The target is a protein from Alphaproteobacteria annotated as calpastatin.

Target sequence: MSDDDPFDLRRFVEAQAPVIETAMAELAAGRKRTHWMWFVFPQLEGLGSSAMAKRYAIGSAAEARAFLVHEVLGERLRACTRLVVAAERPLAEIFGAPDDLKFKSSMTLFAEAAPRETLFAEAIARCCGGARDTATLRRLAQ

The site comprises a largely helical stretch from Val13 to Thr22, a loop bearing Thr34, His35, Trp38 and Phe39, and a second, mostly helical segment from Ser50 to Tyr56. The design is a helical minibinder of 88 residues.

Starting sequence: MSSSSKEKKEKIQKAFDEFVTMAYKAESNIRKSKNPKEVLRYLQKKAKEYFKEFKEAGFDSEDAKDIISFFEMVIARLARKVEEKKKR

Predicted structure:
């Protein structure tokens, strides 16, 4: 088996590296101020239309699972998610529009990809009113 | 989506990918380098070349603005790392 990255998850590692400390500091302060949403809280393919949304779209549940088990990316996603939950602020105040909806979409994707893991479902319950993103669910069912 | 719009998105994605790769290497090089300012200056020069290319190509879309904003954020972050290294 090749040591290659079949989902090209390296794209996330490289994009995050120069900015992940800034992203976590902003989340810890309860307010996103800079541009990192696309690759810190990625969405399922087909939901975003911008060049960056397409570049950092997760193409499948299999890719989402690979992201979660990745030794760098999985830990970063969980840490960032915990910071959002810990802020105890409305997503609109943390992220603004439309990034608040991107967070809900991202949490839905990862909750569906890892149903035995409770963190993403907790984020949905506590930050999203318990409602999963129907666009994400519909596309995963395809 | 029109052919022209798709071509602009692809060109923007390519420029973004090239910059991300350089920034990723630059962060490591700043940590290891005896001359981290030179590493930063190279990245700043490349960003200016991309901004000029976007302006000359007429890229005034939200995608181009987002990418410029991202490049500026990355450069600012790395500049702070260079300054923190000097203060040690």

All structures and outcomes below are computed, and none comes from a laboratory measurement. Each mutant is built from and compared with the template, meaning the best design up to that point.

## Mutant 1: M73D

M73D ranks higher than the starting design and becomes the template. With methionine at this helix 3 position, the binder cannot be placed reliably on the target. Aspartate lies against target Thr34 and His35 and hydrogen-bonds to both the backbone and the side chain of His35. Such directional bonds, which a methionine side chain is poorly suited to make, plausibly fix the helix against the loop.

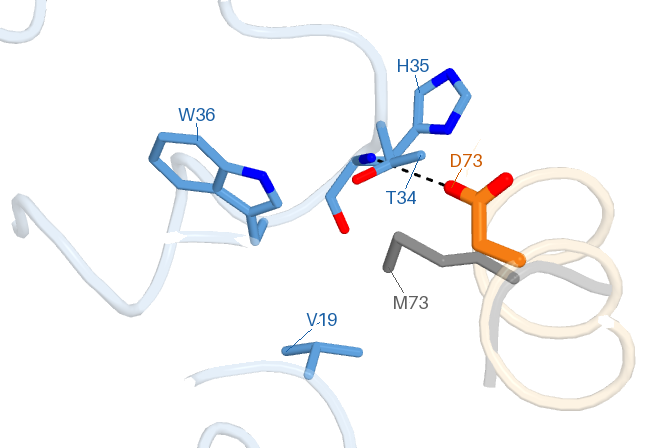
M73D beside target Thr34 and His35, with the old side chain in gray, the new one in orange and target residues in blue. The close-ups each come from a single predicted structure, whose polar contacts are dashed; the text counts only contacts that most of the models share.

## Mutant 2: F16D

F16D is predicted to impair binding severely and is discarded. In the template, Phe16 of helix 1 rests against target Met52 and Tyr56, whereas the mutant has no well-defined binding mode. The likely cause is the exchange of a nonpolar ring for a carboxylate, which is costly to remove from water.

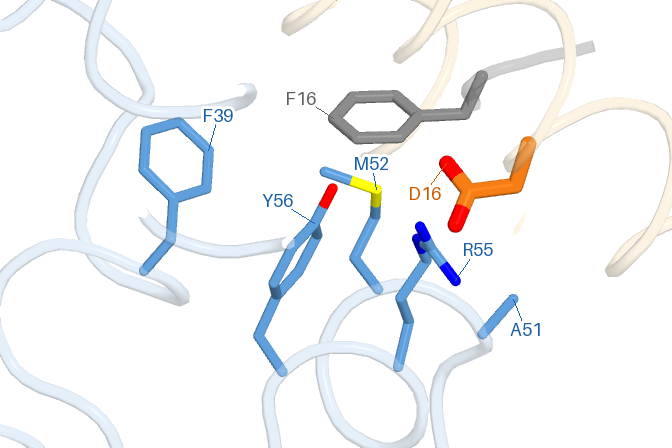
F16D with target Ala51, Met52, Arg55 and Tyr56.

## Mutant 3: A23I and D73S

Together, A23I and D73S underperform in silico, and neither is kept. Binder Ala23, in helix 1, contacts target Pro18, and Asp73 engages Thr34 and His35 of the target loop. After the substitutions, the binder's placement is uncertain. Isoleucine may crowd the proline, or serine may be too short to reproduce the aspartate's hydrogen bonds, but the effects cannot be separated.

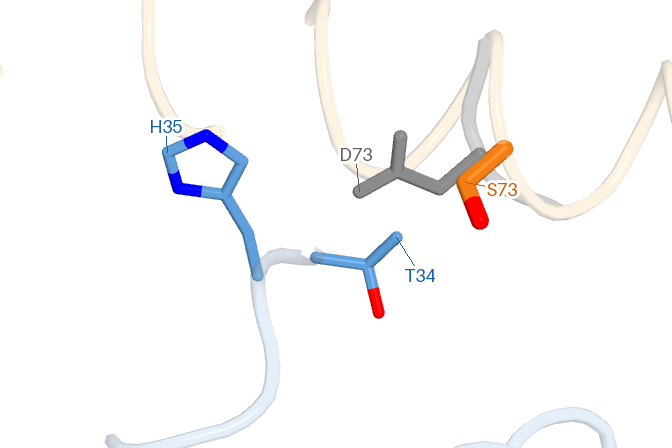
D73S next to target Thr34 and His35.

## Mutant 4: V20M and D66M

The mutant carrying V20M and D66M ranks lower, so the template stands. Val20 in helix 1 sits against target Glu14 and Ala15, and Asp66 in helix 3 against target Trp38. With both replaced, no dependable complex emerges. The longer methionines may not fit these spaces, though either one could be responsible.

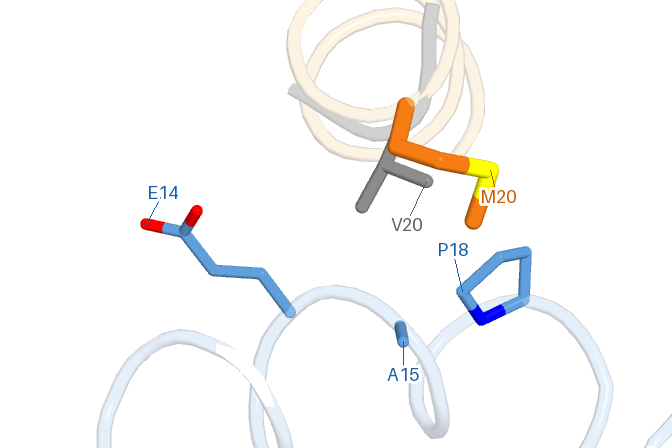
V20M near target Glu14, Ala15 and Pro18.

## Mutant 5: F70Y

F70Y is predicted to improve binding and is carried forward. The ring, on helix 3, keeps its contact with target Phe39 and now also meets Val19, while the tyrosine forms a hydrogen bond to the backbone of target Ala15. The added hydroxyl thus appears to supply a polar anchor without sacrificing aromatic packing. Meanwhile, binder Arg77 gives up its contact and backbone hydrogen bond with target Pro18 and settles against Glu21.

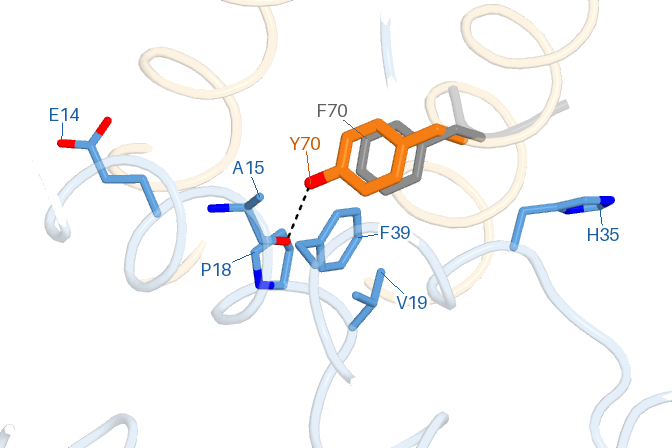
F70Y among target Ala15, Val19, His35 and Phe39.

## Mutant 6: Y24W

Y24W underperforms the template in silico and is dropped. Tyr24 of helix 1 contacts target Glu14 and Ala17, but tryptophan retains only Glu14, suggesting that the larger ring fits this helical surface less well. Binder Arg77 regains its interactions with target Pro18, evidently without offsetting the cost.

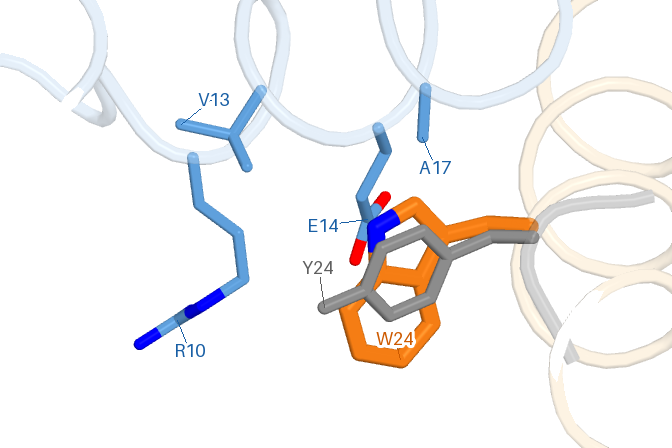
Y24W alongside target Val13, Glu14 and Ala17.

## Mutant 7: V20S and R77Y

Combining V20S with R77Y is predicted to impair binding, and the template is unchanged. Serine only grazes target Glu14 and Ala15, which valine covers. On helix 3, tyrosine leans on target Pro18 but cannot replace the arginine's salt bridge to Glu21. Either loss could explain the result, which comes despite a new hydrogen bond from binder Thr21 to target Glu14.

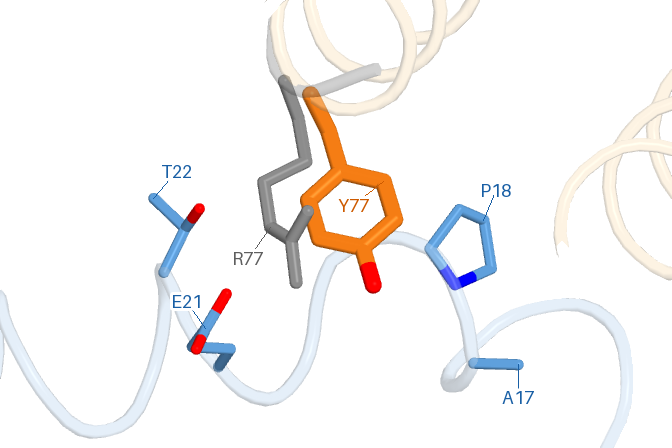
R77Y with target Pro18, Glu21 and Thr22.

## Mutant 8: K9E and S69G

With K9E and S69G, the design outperforms the template in silico and replaces it. Lys9 in helix 1 has no consistent partner, whereas glutamate contacts target Ala51 and forms a salt bridge with Lys54. Binder Ile12 and Gln13 also close on Ala51, with Gln13 hydrogen-bonding to its backbone. In helix 3, glycine keeps little of the serine's contact with target His35. Charge complementarity is the more obvious explanation, although neither substitution is tested alone.

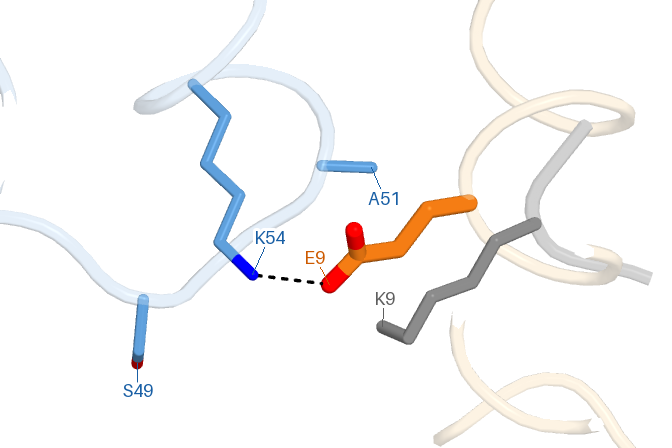
K9E near target Ser49, Ala51 and Lys54.

## Mutant 9: S4E and E27H

The pair S4E and E27H, both in helix 1, ranks higher and enters the template. Position 4 makes no lasting contact with the target in either form. Glu27 is likewise unengaged, but histidine lies against target Ala17 and Pro18 and hydrogen-bonds to the Ala17 backbone. This extension of the interface may account for the gain, though a contribution from S4E cannot be excluded.

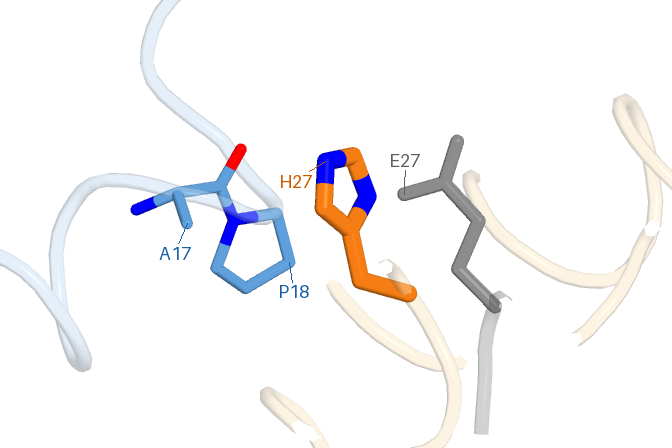
E27H beside target Ala17 and Pro18.

## Mutant 10: V20L

V20L ranks far lower and is not retained. Leucine contacts target Glu14 and Ala15 just as valine does, so the contacts do not explain the drop. One possibility is that the longer side chain holds helix 1 away from the target. A need for valine's size would also fit the methionine and serine mutants, though each carries a second substitution.

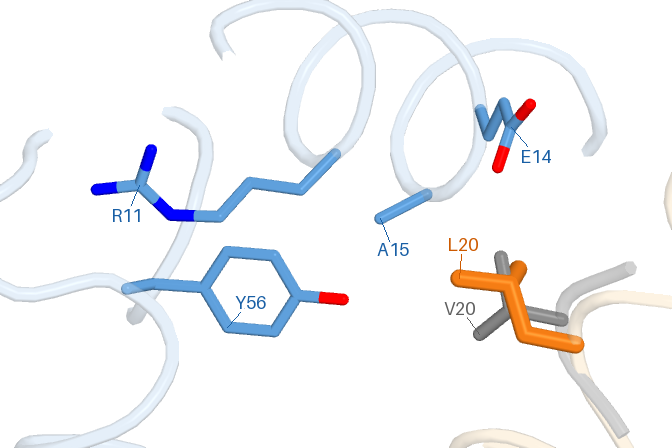
V20L with target Arg11, Glu14, Ala15 and Tyr56.

## Mutant 11: Y70L

Y70L is predicted to impair binding greatly, so tyrosine stays. Leucine finds contacts with target His35, Trp38 and Phe39, but loses Val19 and the hydrogen bond to the Ala15 backbone. Binder Gln13 also parts from target Arg55. Since phenylalanine too ranks below tyrosine, the position seems to reward the reach and hydroxyl of that ring beyond hydrophobicity alone.

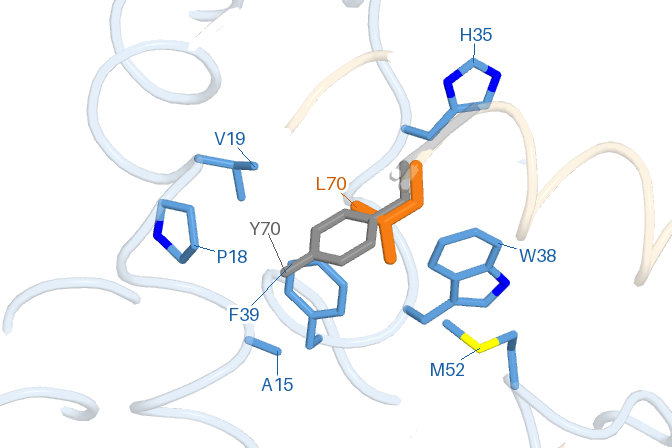
Y70L surrounded by target Ala15, Val19, His35, Trp38 and Phe39.

## Mutant 12: H27Y

H27Y ranks about level with the template, which keeps histidine. Tyrosine preserves the contacts with target Ala17 and Pro18 but lacks the backbone hydrogen bond. Either that bond contributes little or the larger ring makes up for it.

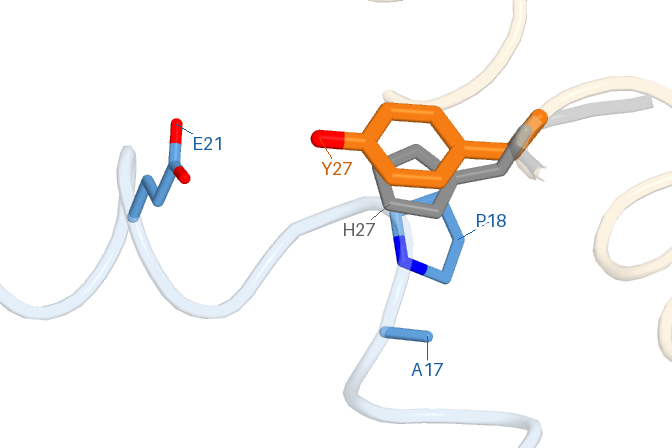
H27Y near target Ala17, Pro18 and Glu21.

## Mutant 13: T21Q and R77Q

T21Q with R77Q leaves predicted binding essentially unchanged, and neither is adopted. In helix 1, Thr21 only brushes target Glu14, whereas glutamine hydrogen-bonds to it. At binder position 77, the salt bridge to target Glu21 gives way to packing and a hydrogen bond with Thr22. The new polar interactions may compensate for the lost ion pair, or all may be minor.

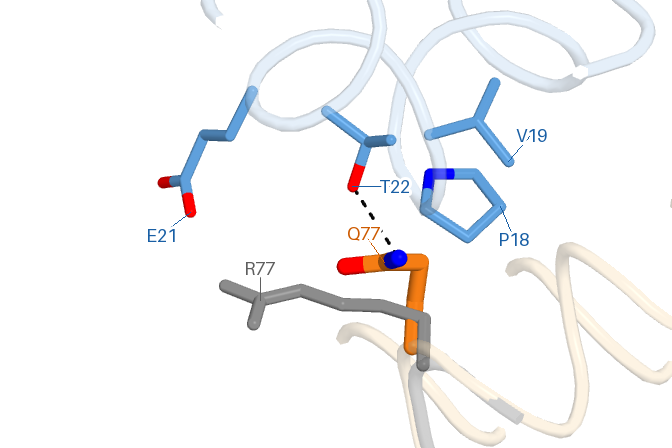
R77Q with target Pro18, Glu21 and Thr22.

## Mutant 14: H27F

H27F performs on a par with the template in silico and is not carried forward. Phenylalanine rests on target Ala17 and Pro18 without the histidine's hydrogen bond. The similar standing of histidine, tyrosine and phenylalanine suggests that a ring over this small nonpolar patch is sufficient.

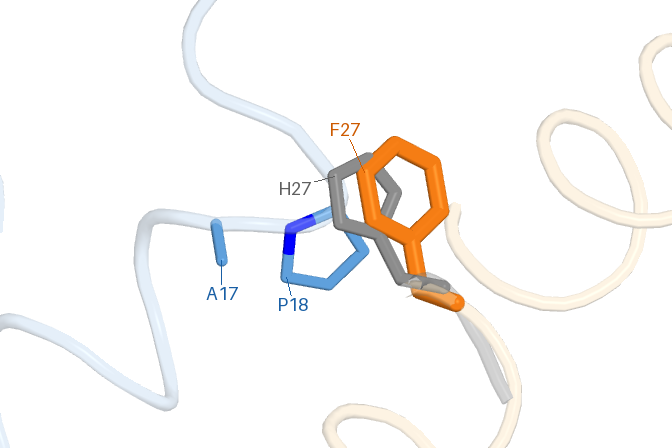
H27F next to target Ala17 and Pro18.

## Mutant 15: F16I and F51A

F16I and F51A are jointly predicted to improve binding, and both are kept. In this template Phe16 contacts target Trp38, Met52 and Tyr56, while isoleucine meets Ala51, Met52 and Arg55. Binder position 51, in helix 2, has no persistent target contact before or after.

Elsewhere, binder Tyr70 gains packing against target Trp38 and Met52, as does Asp73 against target His35. Binder Glu9 loses its packing against target Lys54, and Gln13 against target Ala51 and Arg55. The smaller residue at 16 may let helix 3 seat more closely, but F51A could also shift the helices, so the credit remains undivided.

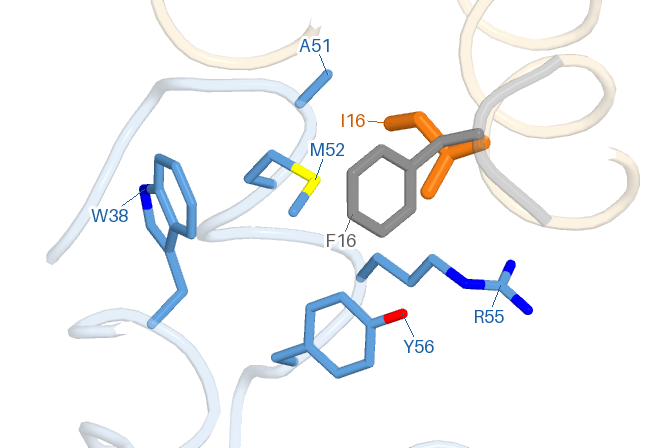
F16I among target Trp38, Ala51, Met52, Arg55 and Tyr56.

## Mutant 16: I75K and K81L

I75K plus K81L ranks lower, leaving the template as it is. Neither helix 3 position engages the target consistently in either form, so the effect is presumably indirect, perhaps through the binder's own packing. Binder His27 loses its hydrogen bond to target Ala17 and Tyr70 its contact with target Trp38, while Thr21 gains a hydrogen bond to target Glu14.

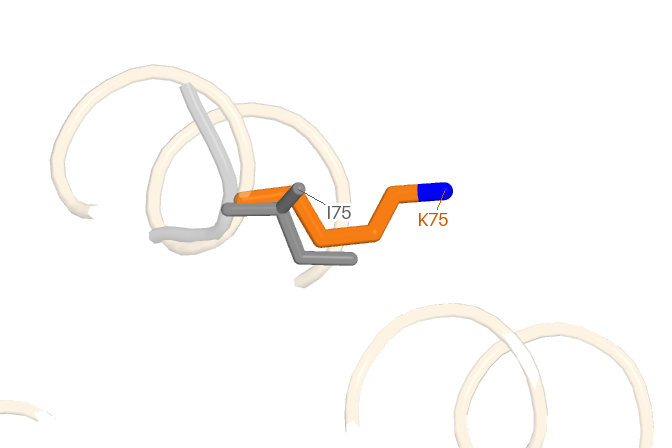
I75K, with no target residue close enough to be drawn.

## The final design and the target's preferences

Mutant 15 is the best design overall and ranks far higher than the start, with a confidently predicted interface. It carries S4E, K9E, F16I, E27H, F51A, S69G, F70Y and M73D.

Final sequence: MSSESKEKEEKIQKAIDEFVTMAYKAHSNIRKSKNPKEVLRYLQKKAKEYAKEFKEAGFDSEDAKDIIGYFEDVIARLARKVEEKKKR

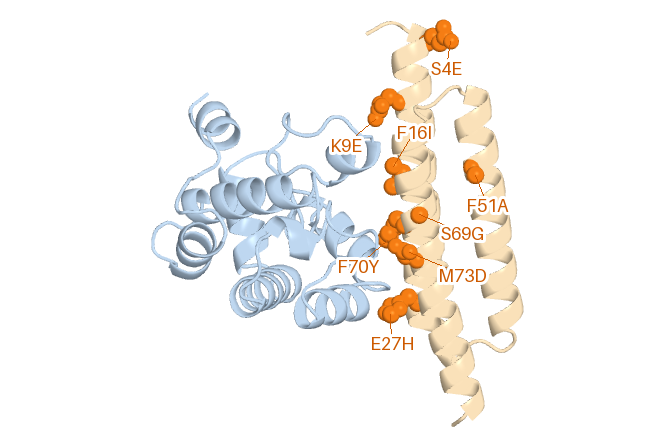
The final complex, with the target in pale blue, the binder in pale orange and side chains that differ from the start as orange spheres.

The predictions favor a binder that presents helices 1 and 3 to the site and combines close packing with hydrogen bonds to the target backbone. On helix 3, the best-supported choices are aspartate at 73, bonded to target His35, and tyrosine at 70, bonded to target Ala15 amid Val19, Trp38, Phe39 and Met52. Binder Asp63, Asp66, Ile67 and Val74 flank them, contacting target Ser50, Trp38, Met52 and Pro18, respectively. A long polar residue appears to suit position 77, near target Glu21 and Thr22.

On helix 1, the predictions favor a nonpolar residue at 16 against target Met52, a compact valine at 20, tyrosine over tryptophan at 24, and a ring at 27. Binder Glu9 and Asp17 complement target Lys54 and Arg55, although Glu9 is tested only in a pair and Asp17 is never varied.

The clearest things to avoid are aspartate at 16 and leucine at 20 or 70, each of which sharply lowers predicted binding on its own. Positions off the interface also call for care, since changing 75 and 81 together lowers the ranking without any stable target contact at either.